A tyrosine near the C-terminus of the target, a glutathione S-transferase from a flowering plant (Mesangiospermae), dominated the site occupied by a 63-residue minibinder, whose side chains gathered around its ring. The structures and the effects on binding described here were computed and never measured, so they are at best plausible estimates.

Target sequence: MKDKEVILLDCEPSMFGMRLRVALAEKAVEYEYREEDLNSKSALLLQTNPVHKKIPVLIHNGKAVCESLVALEYIDETWKGNPPLMPSDPYQRAHARFWADYIDKQIHGSGRRLWLLKGKELEGAKAEFMGHLKLFEEELGDKLYFAGESSLGFLDVALIPFYSWFYAYEKCSGMRIEDECPKLIAWAKRCMEKESVAKSLGDPLRVYEYCLKLRKKYGVE

Starting binder sequence: SELDYSEAMARLMDAYLESYDSGSSKDGLPDYTEEDREALAQLEAQNPEAYRNYMEDADNGFL

In silico complex, binder last:
Amino acid sequence: MKDKEVILLDCEPSMFGMRLRVALAEKAVEYEYREEDLNSKSALLLQTNPVHKKIPVLIHNGKAVCESLVALEYIDETWKGNPPLMPSDPYQRAHARFWADYIDKQIHGSGRRLWLLKGKELEGAKAEFMGHLKLFEEELGDKLYFAGESSLGFLDVALIPFYSWFYAYEKCSGMRIEDECPKLIAWAKRCMEKESVAKSLGDPLRVYEYCLKLRKKYGVE
Amino acid sequence: SELDYSEAMARLMDAYLESYDSGSSKDGLPDYTEEDREALAQLEAQNPEAYRNYMEDADNGFL
């Protein structure tokens, strides 16, 4: 048995899986990627995340770390680098966690509505989603990254995977994100200049194809 | 009656997300409201396959 084994249980279009891919790449951690079939869950997935039964799961030397934001902090603490993903100041750590939690509760849910809804209900969902993105544009302000001027931080890694879904969101809803949030799009493009991000995010066209499969699966096409 | 199917599905997806965020799900499923149960019944009647896919994914934590 290898004593330095890192395995990622993941699904290619998952923005939550992309978080871990980016973090592991930023830390130059070698790992074994395992693509899960969400229609036929592996025994390993069920054994390592029996509570939520969700990807991503980071397995490090046989020990499972579940929940993407929890795993991000685990990666940052386990493979210490300069710069770290999390700041040292307690208030700045709390601030980053607040906004990361906001992504999971508001960005993810409202983004899902963009490919589920039609007609006037879709118009309301577009306004809601754009409102959430504008809060992040405001939080970014004039910074190059949410973490500051020089490198990706915890919040950057938590948010950037959603950029891979923007094409699907725009195609399904007719919204134009850059028109309303140009600073956020510029930030996303800056993040994409880093190899760790570019190789970790899903291909927008493949994400859109997956989105269309989900629309058919749930009968909303 | 003409239920907007996409609205019903979106409502059920929202119920799942709210249950997950609060940690209040039982046996992997949300604590559905009466309105949610009405949407479930209509979804099942109108599109049994999509209903089954939704229920299976909700129970398995894949929504």

That tyrosine, Tyr218, was approached by the binder's first helix, third helix and C-terminal tail. The first helix also ran past target Leu116, Arg113 and Lys105, while the tail reached a target loop bearing Leu38 and Lys41. Each variant was made from the working design, meaning the best binder up to that point, and was compared with it.

## Variant 1: N53D

N53D, in the third helix, was predicted to be strongly deleterious and was discarded. Asn53 had rested against target Lys217 and hydrogen-bonded to its backbone. The mutant could not be placed reliably on the target, so its contacts were unknown. Aspartate lacks the amide hydrogen-bond donor of asparagine, which may have been needed here.

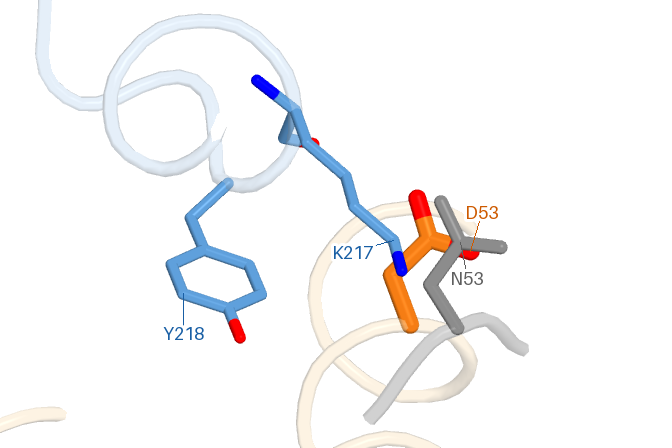
N53D near target Lys217 and Tyr218, with the old side chain in gray, the new one in orange and target residues in blue. Here and below, any dashes link polar atoms that lie close in one sampled model; the text follows the consensus of the predictions, so the two can differ.

## Variant 2: F62N

The tail mutation F62N was predicted to improve binding greatly and entered the working design. Phe62 had lain against target Leu38, Lys41 and Leu45. Asn62 still touched Leu38 and formed hydrogen bonds to its backbone and to Lys41, while binder Asn60 gave up its side-chain contacts with that lysine. This loop apparently rewarded a small polar partner more than hydrophobic bulk.

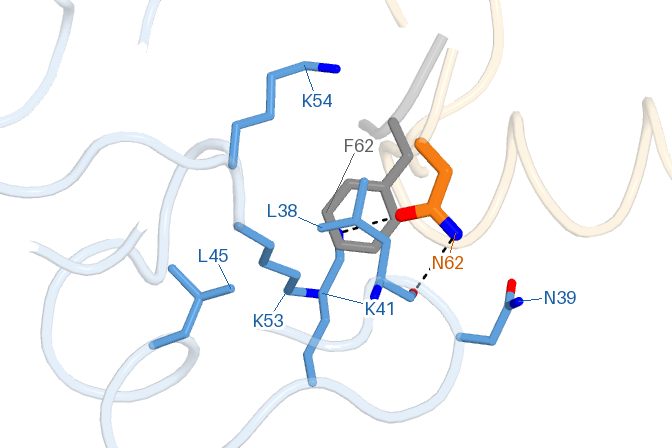
F62N beside target Leu38, Asn39, Lys41 and Leu45.

## Variant 3: L63F

L63F, at the binder's last residue, underperformed badly in silico, and leucine stayed. Both side chains contacted target Tyr218, but only Leu63 also made a hydrogen bond from its backbone to target Lys54. Accommodating the rigid ring may have drawn the tail out of position.

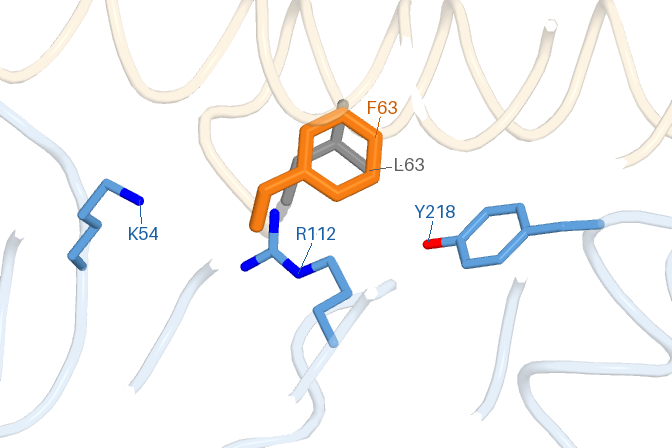
L63F among target Lys54, Arg112 and Tyr218.

## Variant 4: Y5V

The predicted effect of Y5V, early in the first helix, was large and positive, and the mutation was kept. Tyr5 had hydrogen-bonded to the backbone of target Tyr218 and leaned on Gly219 and Val220. Val5 touched only Gly219, but neighbouring binder Ser6 gained a hydrogen bond to the backbone of target Leu116. The smaller residue probably let the helix settle more favorably, outweighing the contacts it surrendered.

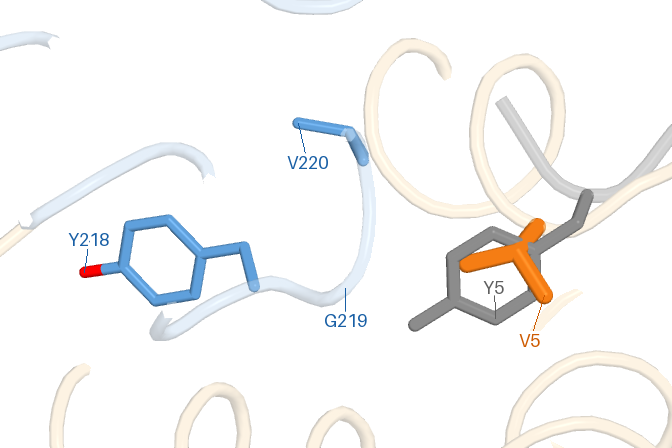
Y5V next to target Tyr218, Gly219 and Val220.

## Variant 5: N62R

N62R was predicted to impair binding severely, so Asn62 remained. Arginine preserved the contacts with target Leu38 and reached Asn39, but it lost the hydrogen bond to Lys41 and brought a positive charge close to target Lys217. Its side chain cannot accept a hydrogen bond from lysine, and repulsion likely added to the cost.

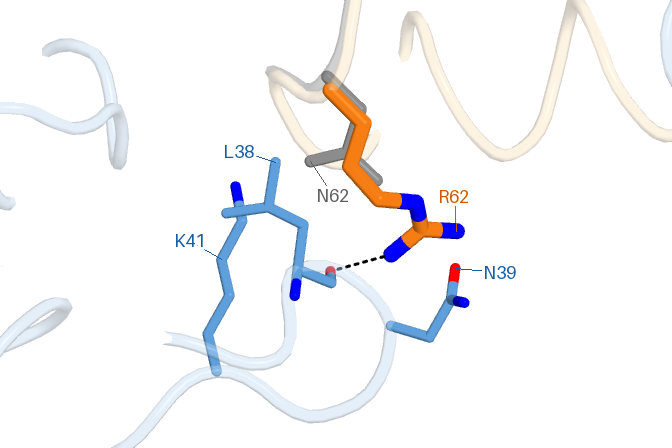
N62R beside target Leu38, Asn39 and Lys41.

## Variant 6: S6M

In the first helix, S6M had a strongly negative predicted effect and was dropped. Methionine lay against target Leu117, Lys118 and Val220, at the expense of the serine's hydrogen bond to the Leu116 backbone. A well-placed hydroxyl seemed to be worth more here than added nonpolar surface.

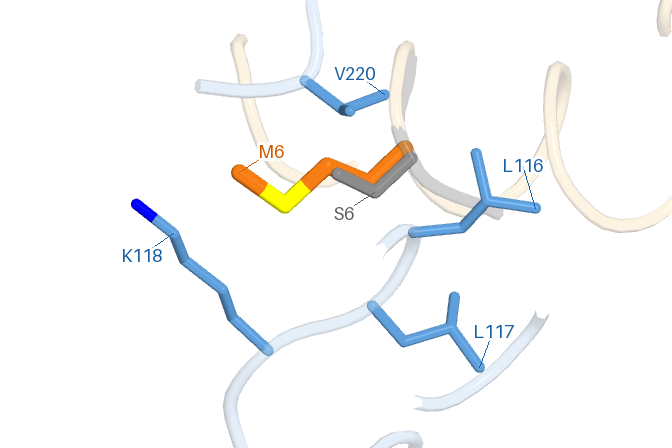
S6M with target Leu116, Leu117, Lys118 and Val220.

## Variant 7: G61W

G61W, in the tail, was predicted to be highly deleterious and was not retained. The backbone hydrogen bond at this position switched from target Lys54 to Arg112, and the indole met Tyr218. Binder Tyr16, Asn60 and Asn62 lost hydrogen bonds to target Lys54, Lys41 and Leu38, respectively. Glycine's small size and flexibility presumably allowed a tail conformation that tryptophan could not adopt.

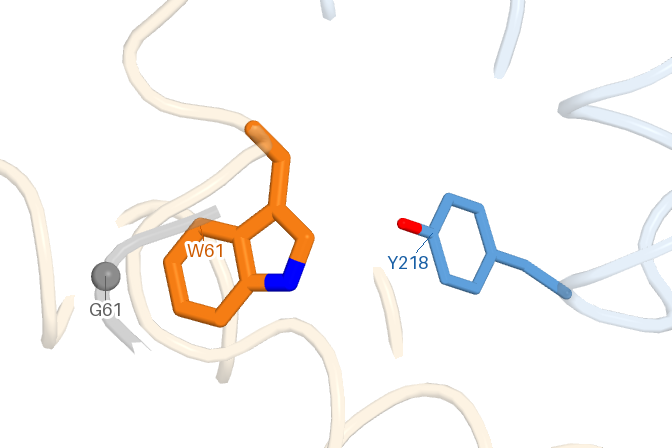
G61W near target Tyr218, with the previous binder superimposed on the new pose.

## Variant 8: M9I

M9I, in the first helix, was predicted to be neutral, leaving the working design unchanged. Met9 had contacted target Tyr218 and Val220, whereas isoleucine contacted Tyr218 and Leu116, and binder Leu63 came away from the tyrosine. One arrangement of aliphatic contacts appeared to serve about as well as the other.

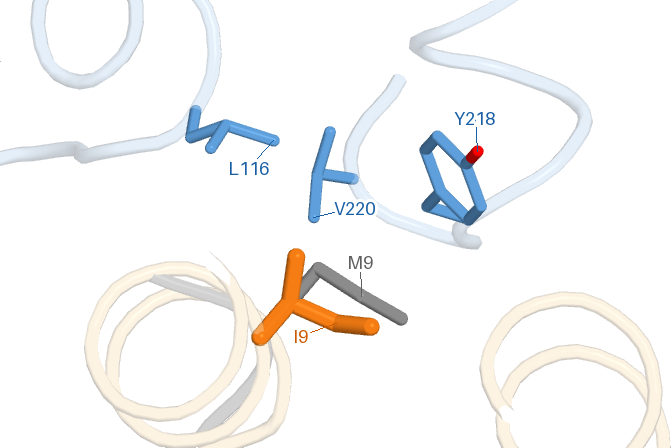
M9I among target Leu116, Tyr218 and Val220.

## Variant 9: Y54L and D59E

The third-helix pair Y54L and D59E underperformed by a wide margin in silico, and neither was kept. Leu54 pressed on target Tyr218, which Tyr54 had only grazed, while position 59 had no lasting target contact before or after. Binder Ser6 moved its hydrogen bond from the backbone of target Leu116 to that of Lys118, and binder Met9 traded target Val220 for Leu117. This disturbance of the first helix may explain the loss, although neither mutation could be blamed alone.

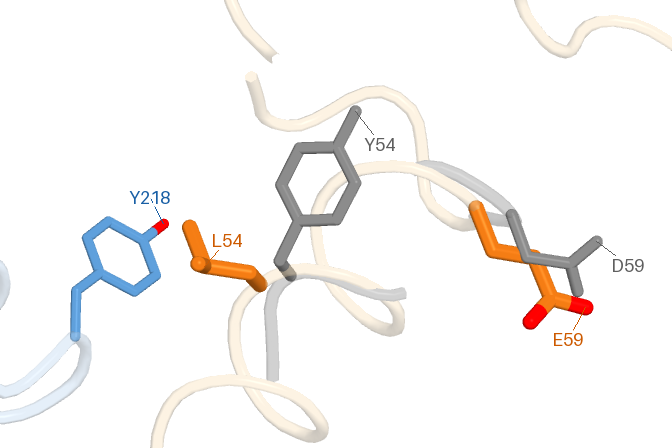
Y54L and D59E shown with target Tyr218.

## Variant 10: D21H

D21H, late in the first helix, was predicted to be beneficial and was carried forward. Asp21 had made only glancing contact with target Asp104 and Lys105. Histidine rested on both and hydrogen-bonded to the Asp104 backbone, while binder Leu17 gained contact with target His108 and Arg112. Fuller packing and the removal of a negative charge near Asp104 could both have helped.

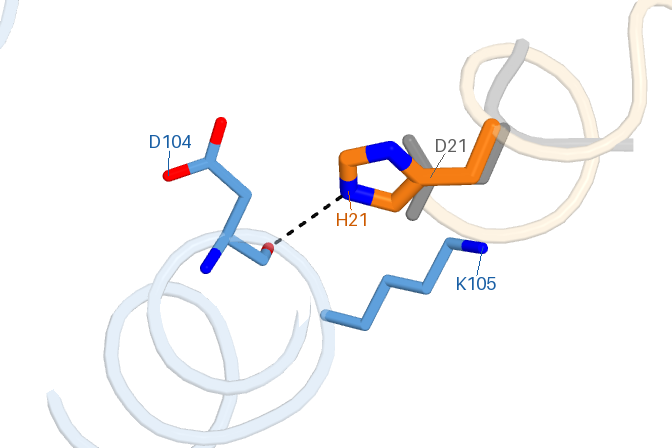
D21H beside target Asp104 and Lys105.

## Variant 11: M9H and N62T

Together, M9H and N62T were predicted to impair binding greatly and were set aside. His9 contacted target Leu116 in place of Val220, and Thr62 left target Leu38 and Lys41 for Phe16 and Lys54. The binder shifted, forming new salt bridges from its third helix but losing contacts made by Val5, Ser6 and Met13. The bridges apparently did not repay those losses, and the share of each mutation was unresolved.

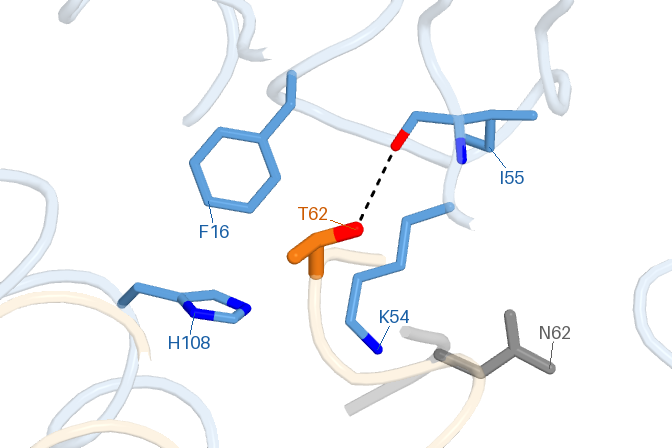
N62T near target Phe16, Lys54, Ile55 and His108, with the previous binder overlaid on the new pose.

## Variant 12: D14N and D57E

The predicted effect of D14N with D57E was sharply negative, and both aspartates stayed. Asp14 in the first helix had formed a salt bridge with target Arg113, and Asp57 in the third with target Lys217. Both bridges vanished and the binder moved, although Glu57 still hydrogen-bonded to target Tyr218. Charge may have mattered at one position and reach at the other, but they were not tested separately.

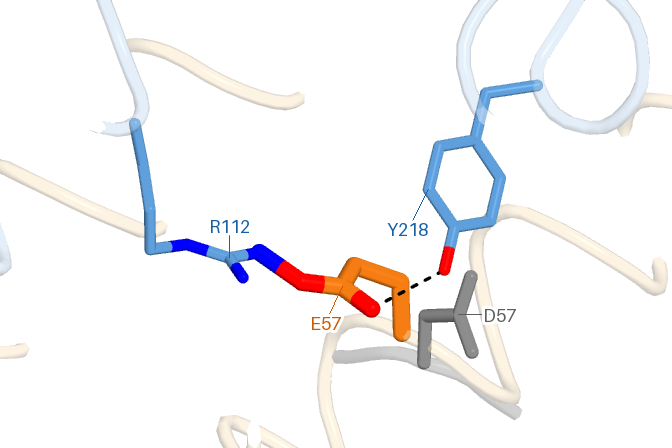
D57E near target Arg112 and Tyr218, with the previous binder superimposed on the new pose.

## Variant 13: S25L and D59R

A variant carrying S25L and D59R outperformed the working design in silico and replaced it. Loop position 25 had no persistent contact with the target as either residue, and Arg59, like Asp59, merely brushed target Lys53. The contacts did not explain the gain or show which mutation produced it.

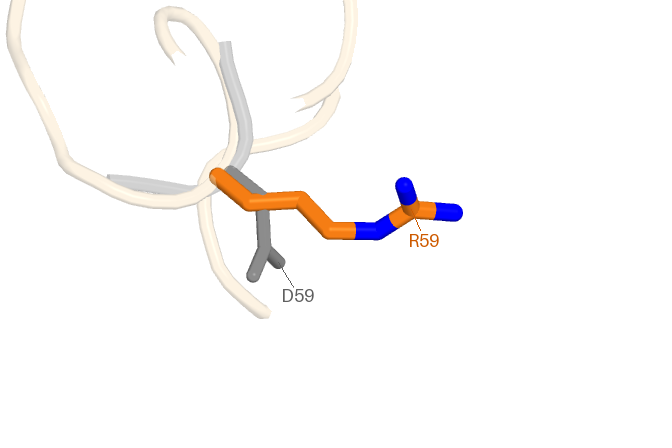
D59R, with no target residue near enough to be drawn.

## Variant 14: M9H and N60Y

Combining M9H with N60Y was predicted to be deleterious, and the pair was rejected. His9 again exchanged target Val220 for Leu116. Tyr60, in the third helix, kept the backbone hydrogen bond to target Lys41 and added contacts with Lys41 and Asn39. However, binder Met13, Tyr16 and Leu17 lost their packing against target Tyr218, Lys54 and His108, respectively, which perhaps outweighed the local gain.

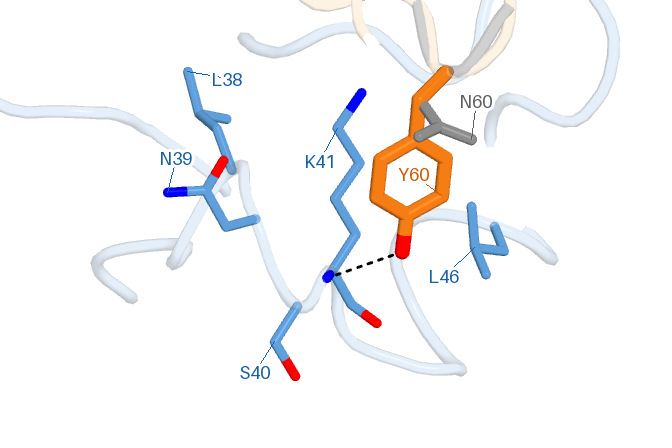
N60Y beside target Leu38, Asn39, Ser40 and Lys41.

## Variant 15: A10L

A10L, in the first helix, was predicted to impair binding and was not adopted. Ala10 had nestled against target Leu116 and Leu117. Leucine touched Arg113 and Leu117 instead, and binder Leu17 parted from target His108. The larger side chain may have propped the helix away from the surface.

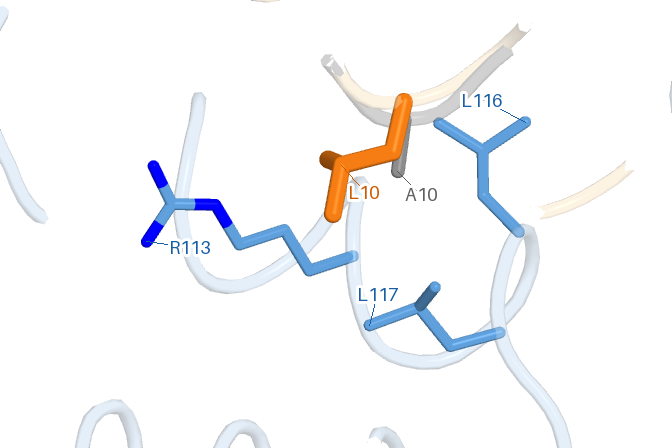
A10L among target Arg113, Leu116 and Leu117.

## Variant 16: A10S

At the same position, A10S made essentially no difference in silico, and alanine was retained. Serine preserved the contacts with target Leu116 and Leu117. Taken with the leucine result, this suggested that small size mattered more here than hydrophobicity.

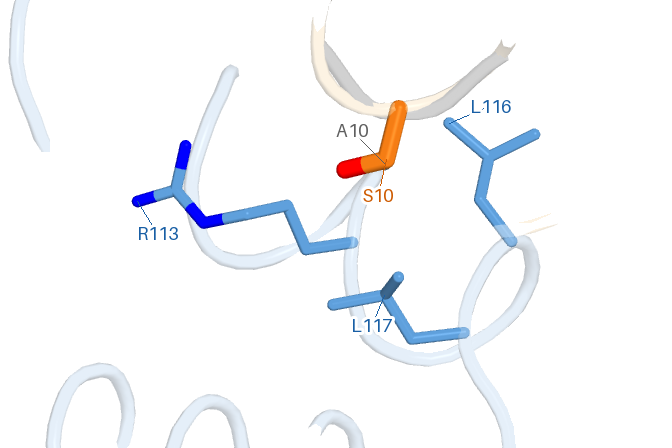
A10S among target Arg113, Leu116 and Leu117.

## Variant 17: M9Y

M9Y had a large negative predicted effect, so Met9 stayed. Tyrosine held on to target Tyr218 but lost Val220, while binder Leu63 and Tyr16 stopped packing against target Tyr218 and Lys54, respectively. The neutral M9I had also lost the Val220 and Leu63 contacts, so these alone were an unlikely cause. More plausibly, the ring fitted poorly, unsettling Tyr16 without gaining isoleucine's contact with target Leu116.

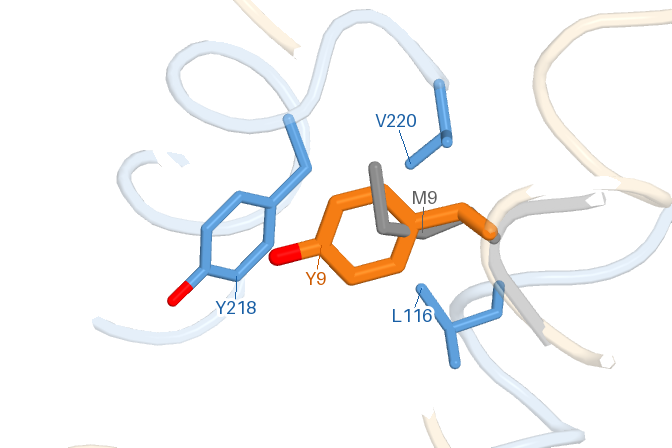
M9Y with target Leu116, Tyr218 and Val220.

## Variant 18: L17S and H21F

The first-helix pair L17S and H21F was predicted to be neutral and was not carried forward. Ser17 replaced packing against target His108 and Arg112 with a hydrogen bond to Arg112, which also bonded to the backbone of binder Met13. Phe21 lay against target Asp104 and Lys105 without histidine's hydrogen bond. Either both mutations were tolerated or their effects cancelled.

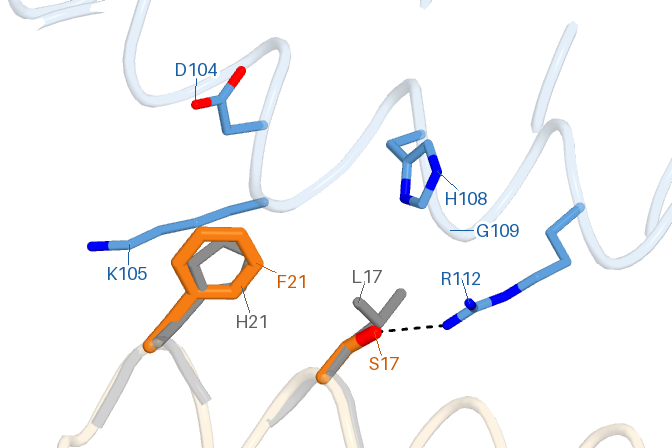
L17S and H21F near target Asp104, Lys105, His108 and Arg112.

## What the target favored

The best design was variant 13, which carried Y5V, D21H, S25L, D59R and F62N. It greatly outperformed the starting binder in silico, and its interface was predicted with confidence.

Final binder sequence: SELDVSEAMARLMDAYLESYHSGSLKDGLPDYTEEDREALAQLEAQNPEAYRNYMEDARNGNL

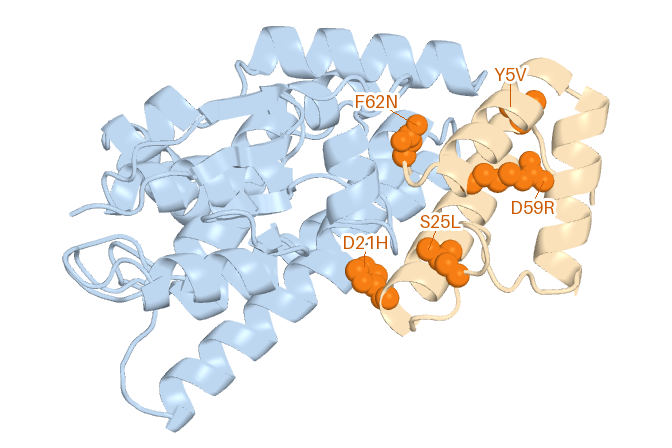
The final complex, with the target in pale blue, the binder in pale orange and the side chains that differ from the start as orange spheres.

The predictions favored a first helix with compact side chains near target Leu116 and Gly219: valine at 5, a hydrogen-bonding serine at 6, and alanine or serine at 10. Around target Tyr218 they favored nonpolar, non-aromatic residues, namely methionine or isoleucine at 9 and leucine at 63, alongside binder Met13. At 21, a ring reaching target Asp104 and Lys105 was preferred to aspartate.

Polar contacts carried much of the remaining modelled interface. Binder Asp14 and Asp57 paired with target Arg113 and Lys217, and binder Asn53 and Asn62 bonded to the target backbone, with Gly61 apparently shaping the tail. Binder Tyr16 and Tyr20 hydrogen-bonded to target Lys54 and Glu67 but were never varied. The predictions argued against bulky residues at 5, 6, 10 and 61, aromatic rings at 9 and 63, aspartate at 53, phenylalanine or arginine at 62, and giving up both aspartate salt bridges at once.